How does a protein grip a surface crowded with negative charge? That was the problem posed by this site on a DUF7344 domain-containing protein from Natronosalvus, where aspartates and glutamates lay among small nonpolar patches. Carboxylates are comfortable in water, and a binder that covers them must offer something in return.

Here is the target: MSQPNMMDERARSIDLTTSDRHRLLADDRRRLVLDILAGTTTPVDLEELAAGIAAREDGVNTPDEGGADRVATTLHHHHLPKMADMYVLEYDPKTNVIRPSGVSLDDVRPGDIDIE

And here is the starting binder, a nanobody: EVQLVESGGGLVQAGGSLGLSCSASGLSVSTNTTGWYRQAPGKQREFVARIFVLGILLYADTVKGRFTISRDNAKNTVYLQMNSLKPEDTAVYYCSSHKNNAPPYWGQGTLVTVSS

The predicted pose of the binder on its target:
């Protein structure tokens, strides 16, 4: 039985093409999602992810509540479904839970591509 | 059995400070989103402050800069430090804790009275 080696975590980072990586990283919020999720292996709810992104976008330690709500709306409707379709995270829109897939910016930024 | 026990409420003069504690049992503050809500007589319950699982903080606009939420995972306790208190901060303060978007658990509340 040789199945387990074919399904380890390294296979997930290898599955992204260069084109898919560019599409994923084209938006600043999707890059921030990957950054925040890289810090945990446990599920994250939408509200926390949105608060973290809002804080980073505003250059503050604690976001405004309204700013976090606006980020949550955009994540829910646009970014999280798109990122889930690319298999870089799992998103359950009924519970608003995001599950990391073990993919980070380092996993999607190949060594041959310089990002400045 | 899940319990959230608030303490530290009392009477304080305007301009003063008061620290509240929420001691949790039956759940872990390190894996739950925990925060504070308040309800003044004749008003609806309102959000005050929240600390998320990953440690991101969120405050209501009315308390930002005056109140500080913090967490001690070893004591399974969340704190609310309230500075520069105003009579309009008079309310019953409730601790609330939830996992993801599941319904929250609530404490019984602690009364804070701010006199002129």
């Amino acid at each position: 039985m040789s199945q387990p080696n074919m399904m380890d975590e390294r296979a997930r980072s290898i599955d992204l093409t260069t084109s898919d990586r560019h599409r994923l990283l084209a938006d600043d919020r999707r890059r921030l999602v990957l950054d925040i999720l890289a810090g945990t292996t446990t599920p994250v709810d939408l509200e926390e992810l949105a608060a973290g992104i809002a804080a980073r976008e505003d250059g503050v330690n604690t976001p405004d509540e309204g700013g976090a709500d606006r980020v949550a709306t955009t994540l829910h409707h646009h970014h999280l479904p798109k990122m889930a379709d690319m298999y870089v995270l799992e998103y359950d829109p009924k519970t608003n839970v995001i599950r990391p897939s073990g993919v980070s910016l380092d996993d999607v930024r190949p060594g041959d591509i310089d990002i400045e | 059995e899940v319990q959230l026990v608030e303490s530290g409420g009392g009477l304080v003069q305007a301009g003063g400070s008061l620290g509240l504690s929420c001691s949790a049992s039956g759940l872990s503050v390190s894996t739950n989103t925990t925060g504070w809500y308040r309800q003044a007589p004749g008003k609806q319950r309102e959000f005050v402050a929240r600390i998320f699982v990953l440690g991101i903080l969120l405050y209501a606009d009315t308390v930002k800069g005056r109140f500080t939420i913090s967490r001690d995972n070893a004591k399974n306790t969340v704190y609310l430090q309230m500075n520069s208190l105003k009579p309009e901060d008079t309310a019953v303060y409730y601790c609330s804790s939830h996992k993801n978007n599941a319904p929250p658990y609530w404490g019984q509340g602690t009364l804070v009275t701010v006199s002129s």

Residues are numbered sequentially along each chain. Every structure and every effect on binding came from a prediction model, and none was measured.

At the start, the binder's CDR2 lay against target Glu47, Glu48 and Ala51, its framework met the target loop from Thr62 to Glu65, and its CDR3 reached target Thr95 and Val97. In each trial, a script made substitutions in the best binder so far, which we'll call the reference. Only improvements were carried forward.

## Trial 1

We begin with Leu54 to Asn and Asn100 to Leu. The old residues touched target Glu48 and Val97, respectively. From what the model said, the pair likely diminished binding. Asn54 added a hydrogen bond to Glu48, and Leu100 also reached target Pro43 and Asp45, but hydrogen bonds lost elsewhere may have outweighed those gains.

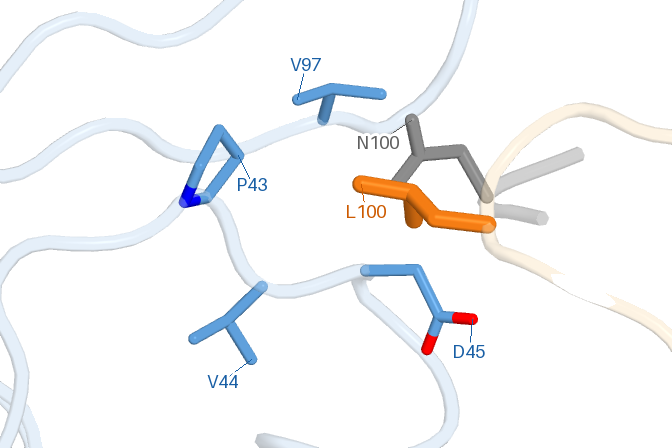
Asn100 to Leu, with the old side chain gray, the new one orange, and target Pro43, Val44, Asp45 and Val97 blue. The close-ups each come from a single predicted structure, whose polar contacts are dashed; the discussion ignores those that don't recur across predictions.

## Trial 2

Ser28 to Thr changed a CDR1 residue with no lasting target contact. It was expected to leave binding about as it was. Threonine found no partner either, which probably explains why.

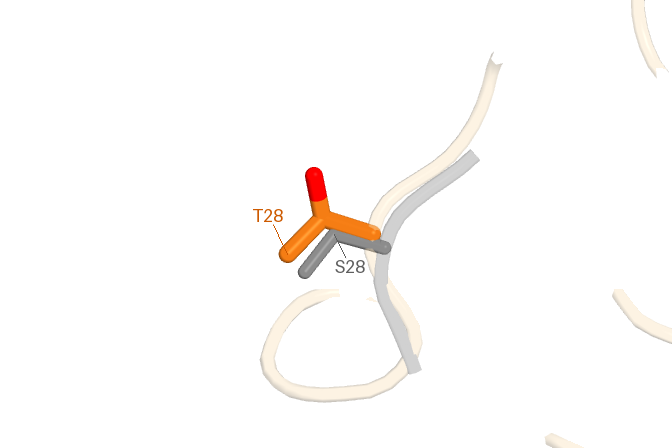
Ser28 to Thr, with no target residue near enough to draw.

## Trial 3

Next came Val53 to Ala and Leu54 to Asn, where both backbones hydrogen-bonded to target Glu48. Versus the reference, the variant was predicted to bind worse. Asn54 kept its bond, but Ala53 only grazed Glu48, suggesting a loosened hold on that helix.

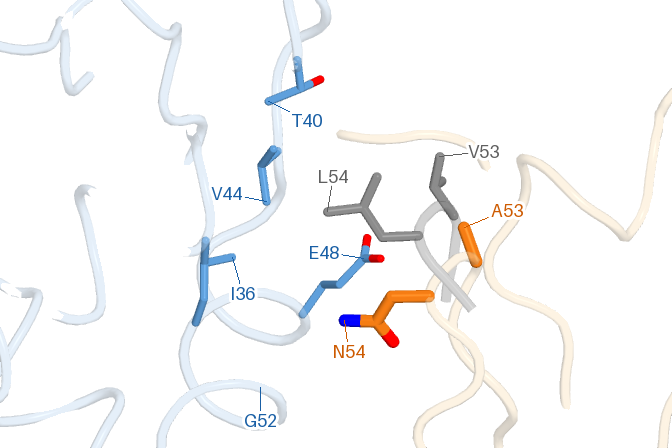
Val53 to Ala and Leu54 to Asn, near target Thr40, Val44 and Glu48.

## Trial 4

Arg50 to Leu came with Asn101 to Phe. The arginine formed a salt bridge with target Glu47, and the asparagine hydrogen-bonded to target Thr95. Modelled binding trailed the reference by far. The binder could not be placed reliably, perhaps because neither hydrophobic replacement could supply those polar links.

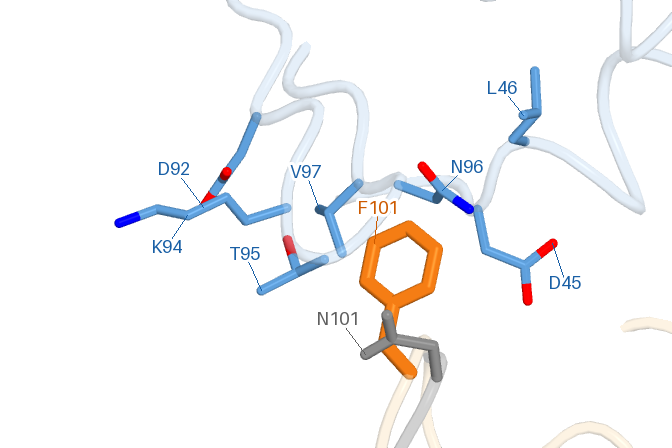
Asn101 to Phe, laid onto the earlier pose, near target Thr95 and Val97.

## Trial 5

Lys99 to Pro accompanied Asn100 to Leu. Only the asparagine had a steady partner, target Val97. In the model, this variant seemed to bind far less strongly. No dependable arrangement emerged; proline may have distorted CDR3, though its effect was not isolated.

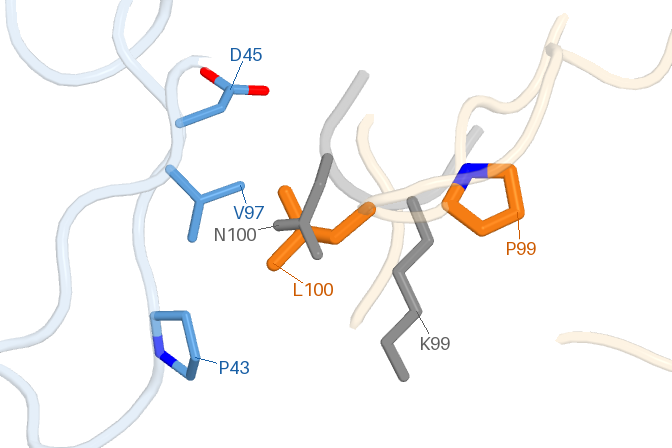
Lys99 to Pro and Asn100 to Leu, near target Pro43, Asp45 and Val97.

## Trial 6

Now consider Phe52 to Glu with Tyr59 to Ser. Phe52 rested on target Glu47, Glu48 and Ala51, and Tyr59 on target Thr62. The model said binding likely fell sharply. The new contacts were uncertain, but a carboxylate beside two glutamates would plausibly be repelled.

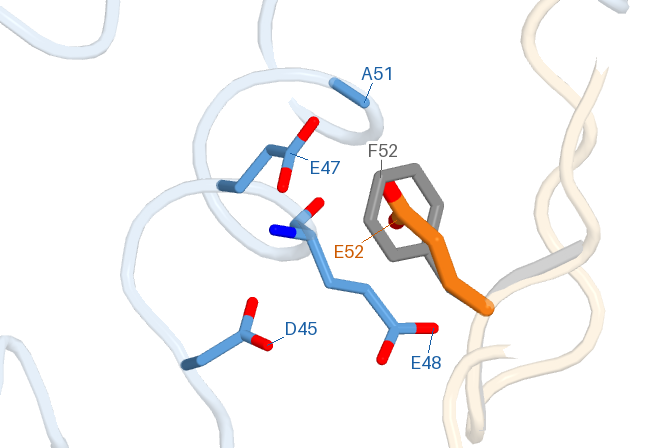
Phe52 to Glu, laid onto the earlier pose, near target Glu47, Glu48 and Ala51.

## Trial 7

Phe52 to His changed the same ring, while Asn100 to Asp changed the neighbour of target Val97. The pair was expected to weaken binding greatly, and it yielded no trustworthy placement. Histidine offers less nonpolar surface, and the aspartate may have been repelled by target Asp45.

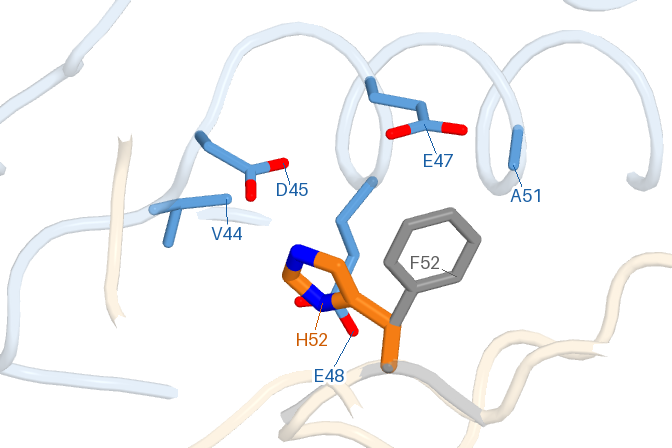
Phe52 to His, laid onto the earlier pose, near target Asp45, Glu47 and Glu48.

## Trial 8

Ile56 to Asn and Asn100 to Tyr replaced residues touching target Ala51 and Val97, respectively. Against the reference, computed binding was worse. The binder sat differently, with Asn56 hydrogen-bonding to target Glu48 and Tyr100 against target Leu46, Ala72, Thr73 and His76. Apparently this arrangement did not make up for the old one.

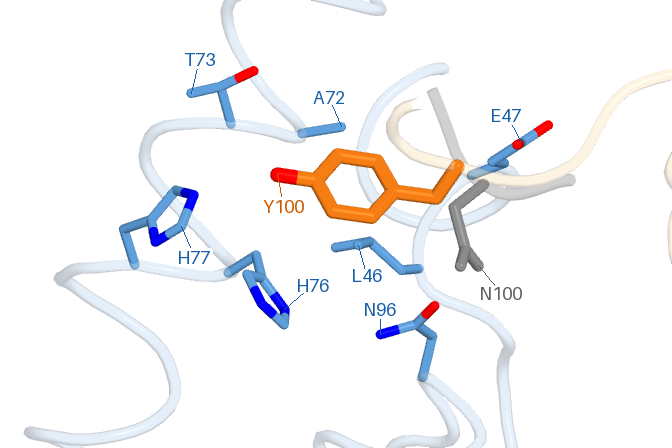
Asn100 to Tyr, with the old binder laid onto the new pose, near target Leu46, Ala72, Thr73 and His76.

## Trial 9

Leu58 to Tyr was paired with His98 to Pro. Leu58 leaned on target Pro63 and Glu65, while His98 had no stable partner. Predicted binding fell far behind the reference, and no clear complex emerged. Crowding by the ring or a proline-bent CDR3 could have been responsible.

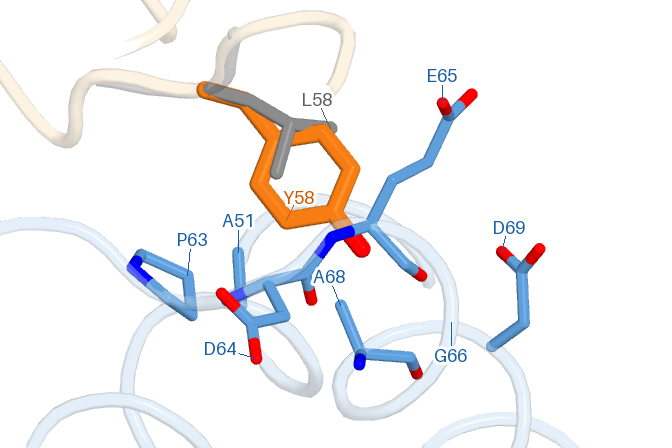
Leu58 to Tyr, laid onto the earlier pose, near target Pro63 and Glu65.

## Trial 10

Tyr59 to His, alone, exchanged the ring lying on target Thr62. The modelled variant seemed to bind more strongly, and it became the reference. His59 kept the packing and hydrogen-bonded to Thr62, while binder Leu57 and Asp61 gained hydrogen bonds to the same loop. A better-seated loop probably outweighed some lost CDR3 contacts.

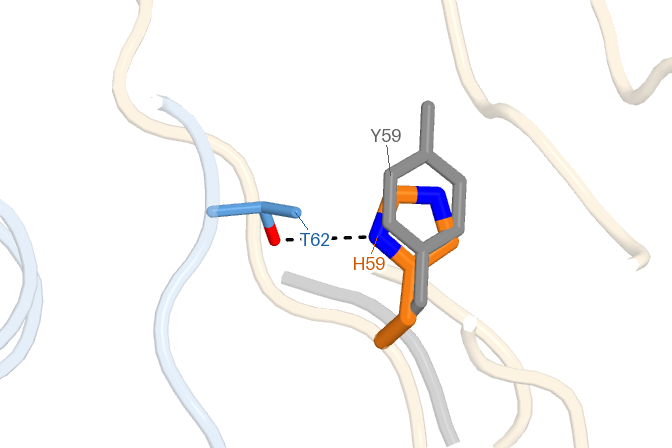
Tyr59 to His, beside target Thr62.

## Trial 11

Then came Leu54 to Tyr and Leu58 to His. The first leucine touched target Thr40 and Glu48, the second target Pro63 and Glu65. By the model's account, binding likely dropped steeply. The geometry was unresolved, but rings may fit poorly where these leucines sat.

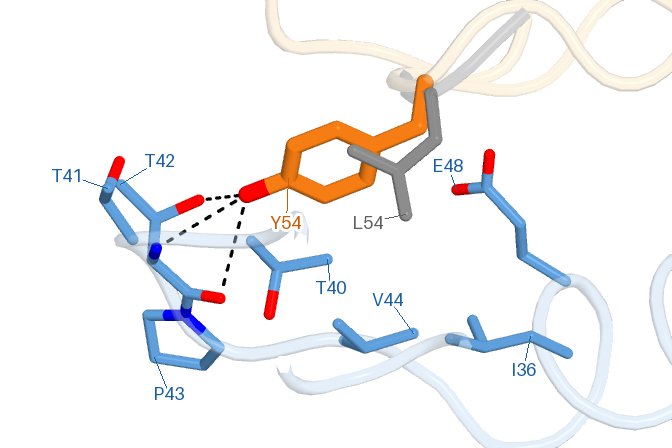
Leu54 to Tyr, near target Ile36, Thr40, Val44 and Glu48.

## Trial 12

Phe52 to Met and Leu54 to Val altered two residues resting on target Glu48. They were expected to weaken binding severely. No convincing complex remained, although both replacements were hydrophobic, so shape probably mattered too.

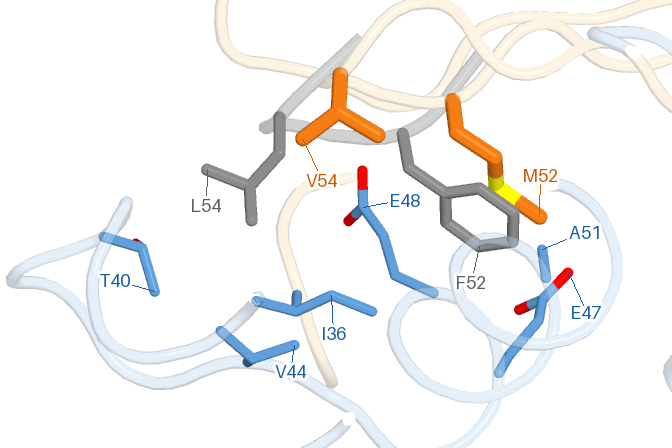
Phe52 to Met and Leu54 to Val, near target Val44, Glu47 and Glu48.

## Trial 13

Phe52 to Val came with Asn100 to Phe. The ring covered target Glu47 and Glu48, and the asparagine now hydrogen-bonded to target Asp45. Versus the reference, predicted binding was far worse. With no reliable structure, we can only suspect the lost ring, the lost bond, or both.

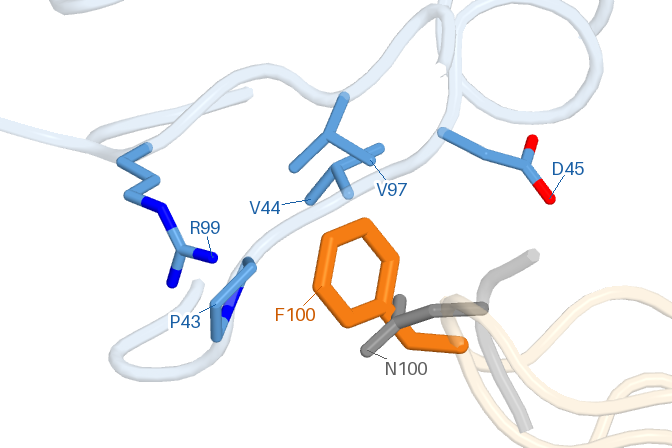
Asn100 to Phe, near target Pro43, Asp45 and Val97.

## Trial 14

Ile56 to Val joined His98 to Arg. Ile56 lay on target Glu48, Ala51 and Gly52, while His98 just brushed target Asp45. Computed binding surpassed the reference, and both substitutions were kept. Val56 held the same partners, while Arg98 formed salt bridges with target Asp45 and Glu47. Charge pairing is the likelier explanation, though neither substitution was tested alone.

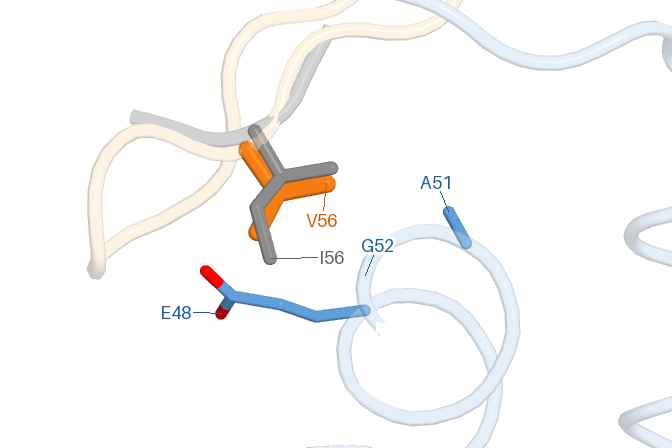
Ile56 to Val, beside target Glu48, Ala51 and Gly52.

## Trial 15

His59 to Phe revisited the residue hydrogen-bonded to target Thr62. In the prediction, the variant seemed to bind less strongly. Phenylalanine still touched Thr62 but made no hydrogen bond to it. Since tyrosine had also trailed histidine, a well-placed ring nitrogen was probably the advantage.

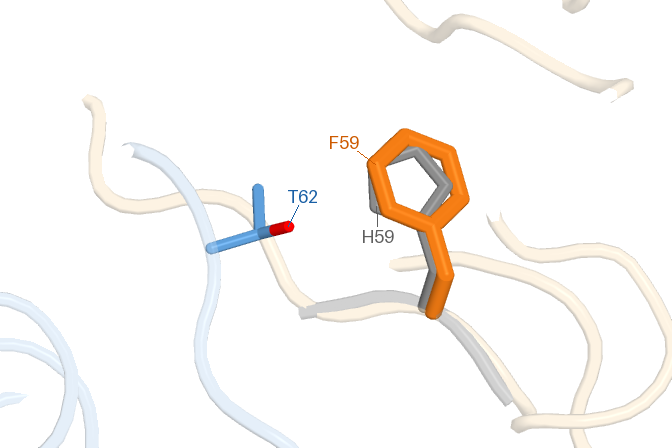
His59 to Phe, beside target Thr62.

## Trial 16

Phe52 to Trp changed the ring on target Glu47 and Glu48, and Pro104 to Glu a residue without lasting contacts. The model said the pair likely enhanced binding, and both were carried forward. Trp52 also reached target Ala51, and binder Leu54 met target Val44. Glu104 found no steady partner, so the broader ring may have helped, although an indirect effect of Glu104 remained possible.

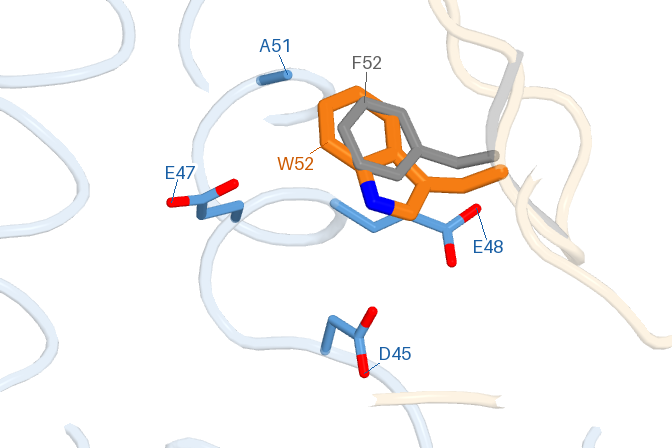
Phe52 to Trp, beside target Glu47, Glu48 and Ala51.

## Trial 17

Trp52 to Tyr and Val56 to Thr changed residues that both touched target Glu48 and Ala51. The pair was expected to weaken binding. Tyr52 hydrogen-bonded to target Glu47 and Thr56 to Glu48, but the ring left Ala51. The new bonds perhaps failed to repay lost packing and the cost of taking hydroxyls out of water.

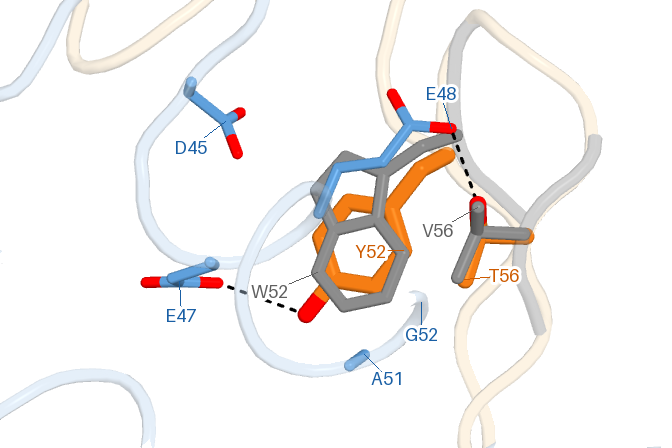
Trp52 to Tyr and Val56 to Thr, near target Glu47, Glu48 and Ala51.

## Trial 18

Leu54 to Thr accompanied Asn100 to Gln. Leu54 touched target Thr40, Val44 and Glu48, and Asn100 hydrogen-bonded to target Asp45. Predicted binding lagged far behind the reference. Thr54 made only a hydrogen bond to Glu48, while Gln100 traded its bond for packing around Asp45. Either loss could have mattered.

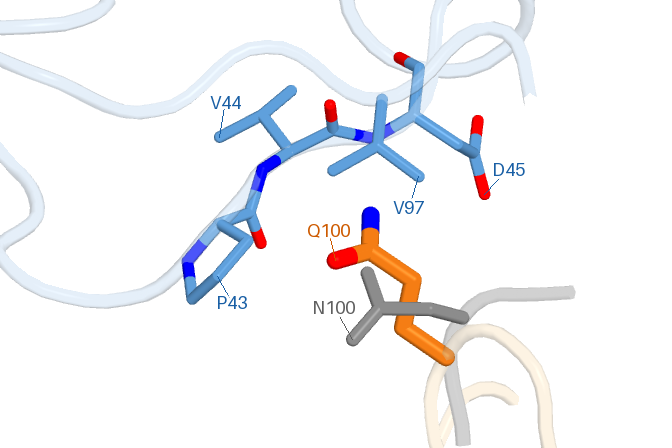
Asn100 to Gln, near target Pro43, Val44, Asp45 and Val97.

## What this target wants

The best design came from trial 16 and was predicted to bind far better than the start, with a confidently modelled interface. It carried Phe52 to Trp, Ile56 to Val, Tyr59 to His, His98 to Arg and Pro104 to Glu.

Here is its sequence: EVQLVESGGGLVQAGGSLGLSCSASGLSVSTNTTGWYRQAPGKQREFVARIWVLGVLLHADTVKGRFTISRDNAKNTVYLQMNSLKPEDTAVYYCSSRKNNAPEYWGQGTLVTVSS

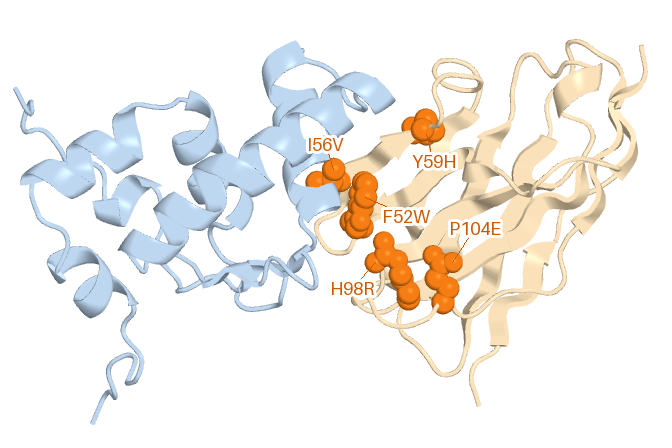
The final complex, with the target pale blue, the binder pale orange and the changed side chains as orange spheres.

So what should you take away? The predictions favored a nonpolar centre on the binder: a broad aromatic ring at 52 and aliphatic side chains at 54, 56 and 58. Around it, they favored matched polar partners, with binder Arg50, Arg98 and Lys64 facing target Glu47, Asp45 and Asp64, and binder His59 and Asn100 hydrogen-bonding to target Thr62 and Asp45. Only His59 had its benefit isolated.

They disfavored variants that shrank the side chain at 52, made 56 polar, put proline at 98 or 99, or replaced Arg50, Leu54, Leu58 or Asn100, though all of those lessons came from paired substitutions. Even on this acidic surface, the predictions favored keeping the packing over trading it for extra hydrogen bonds.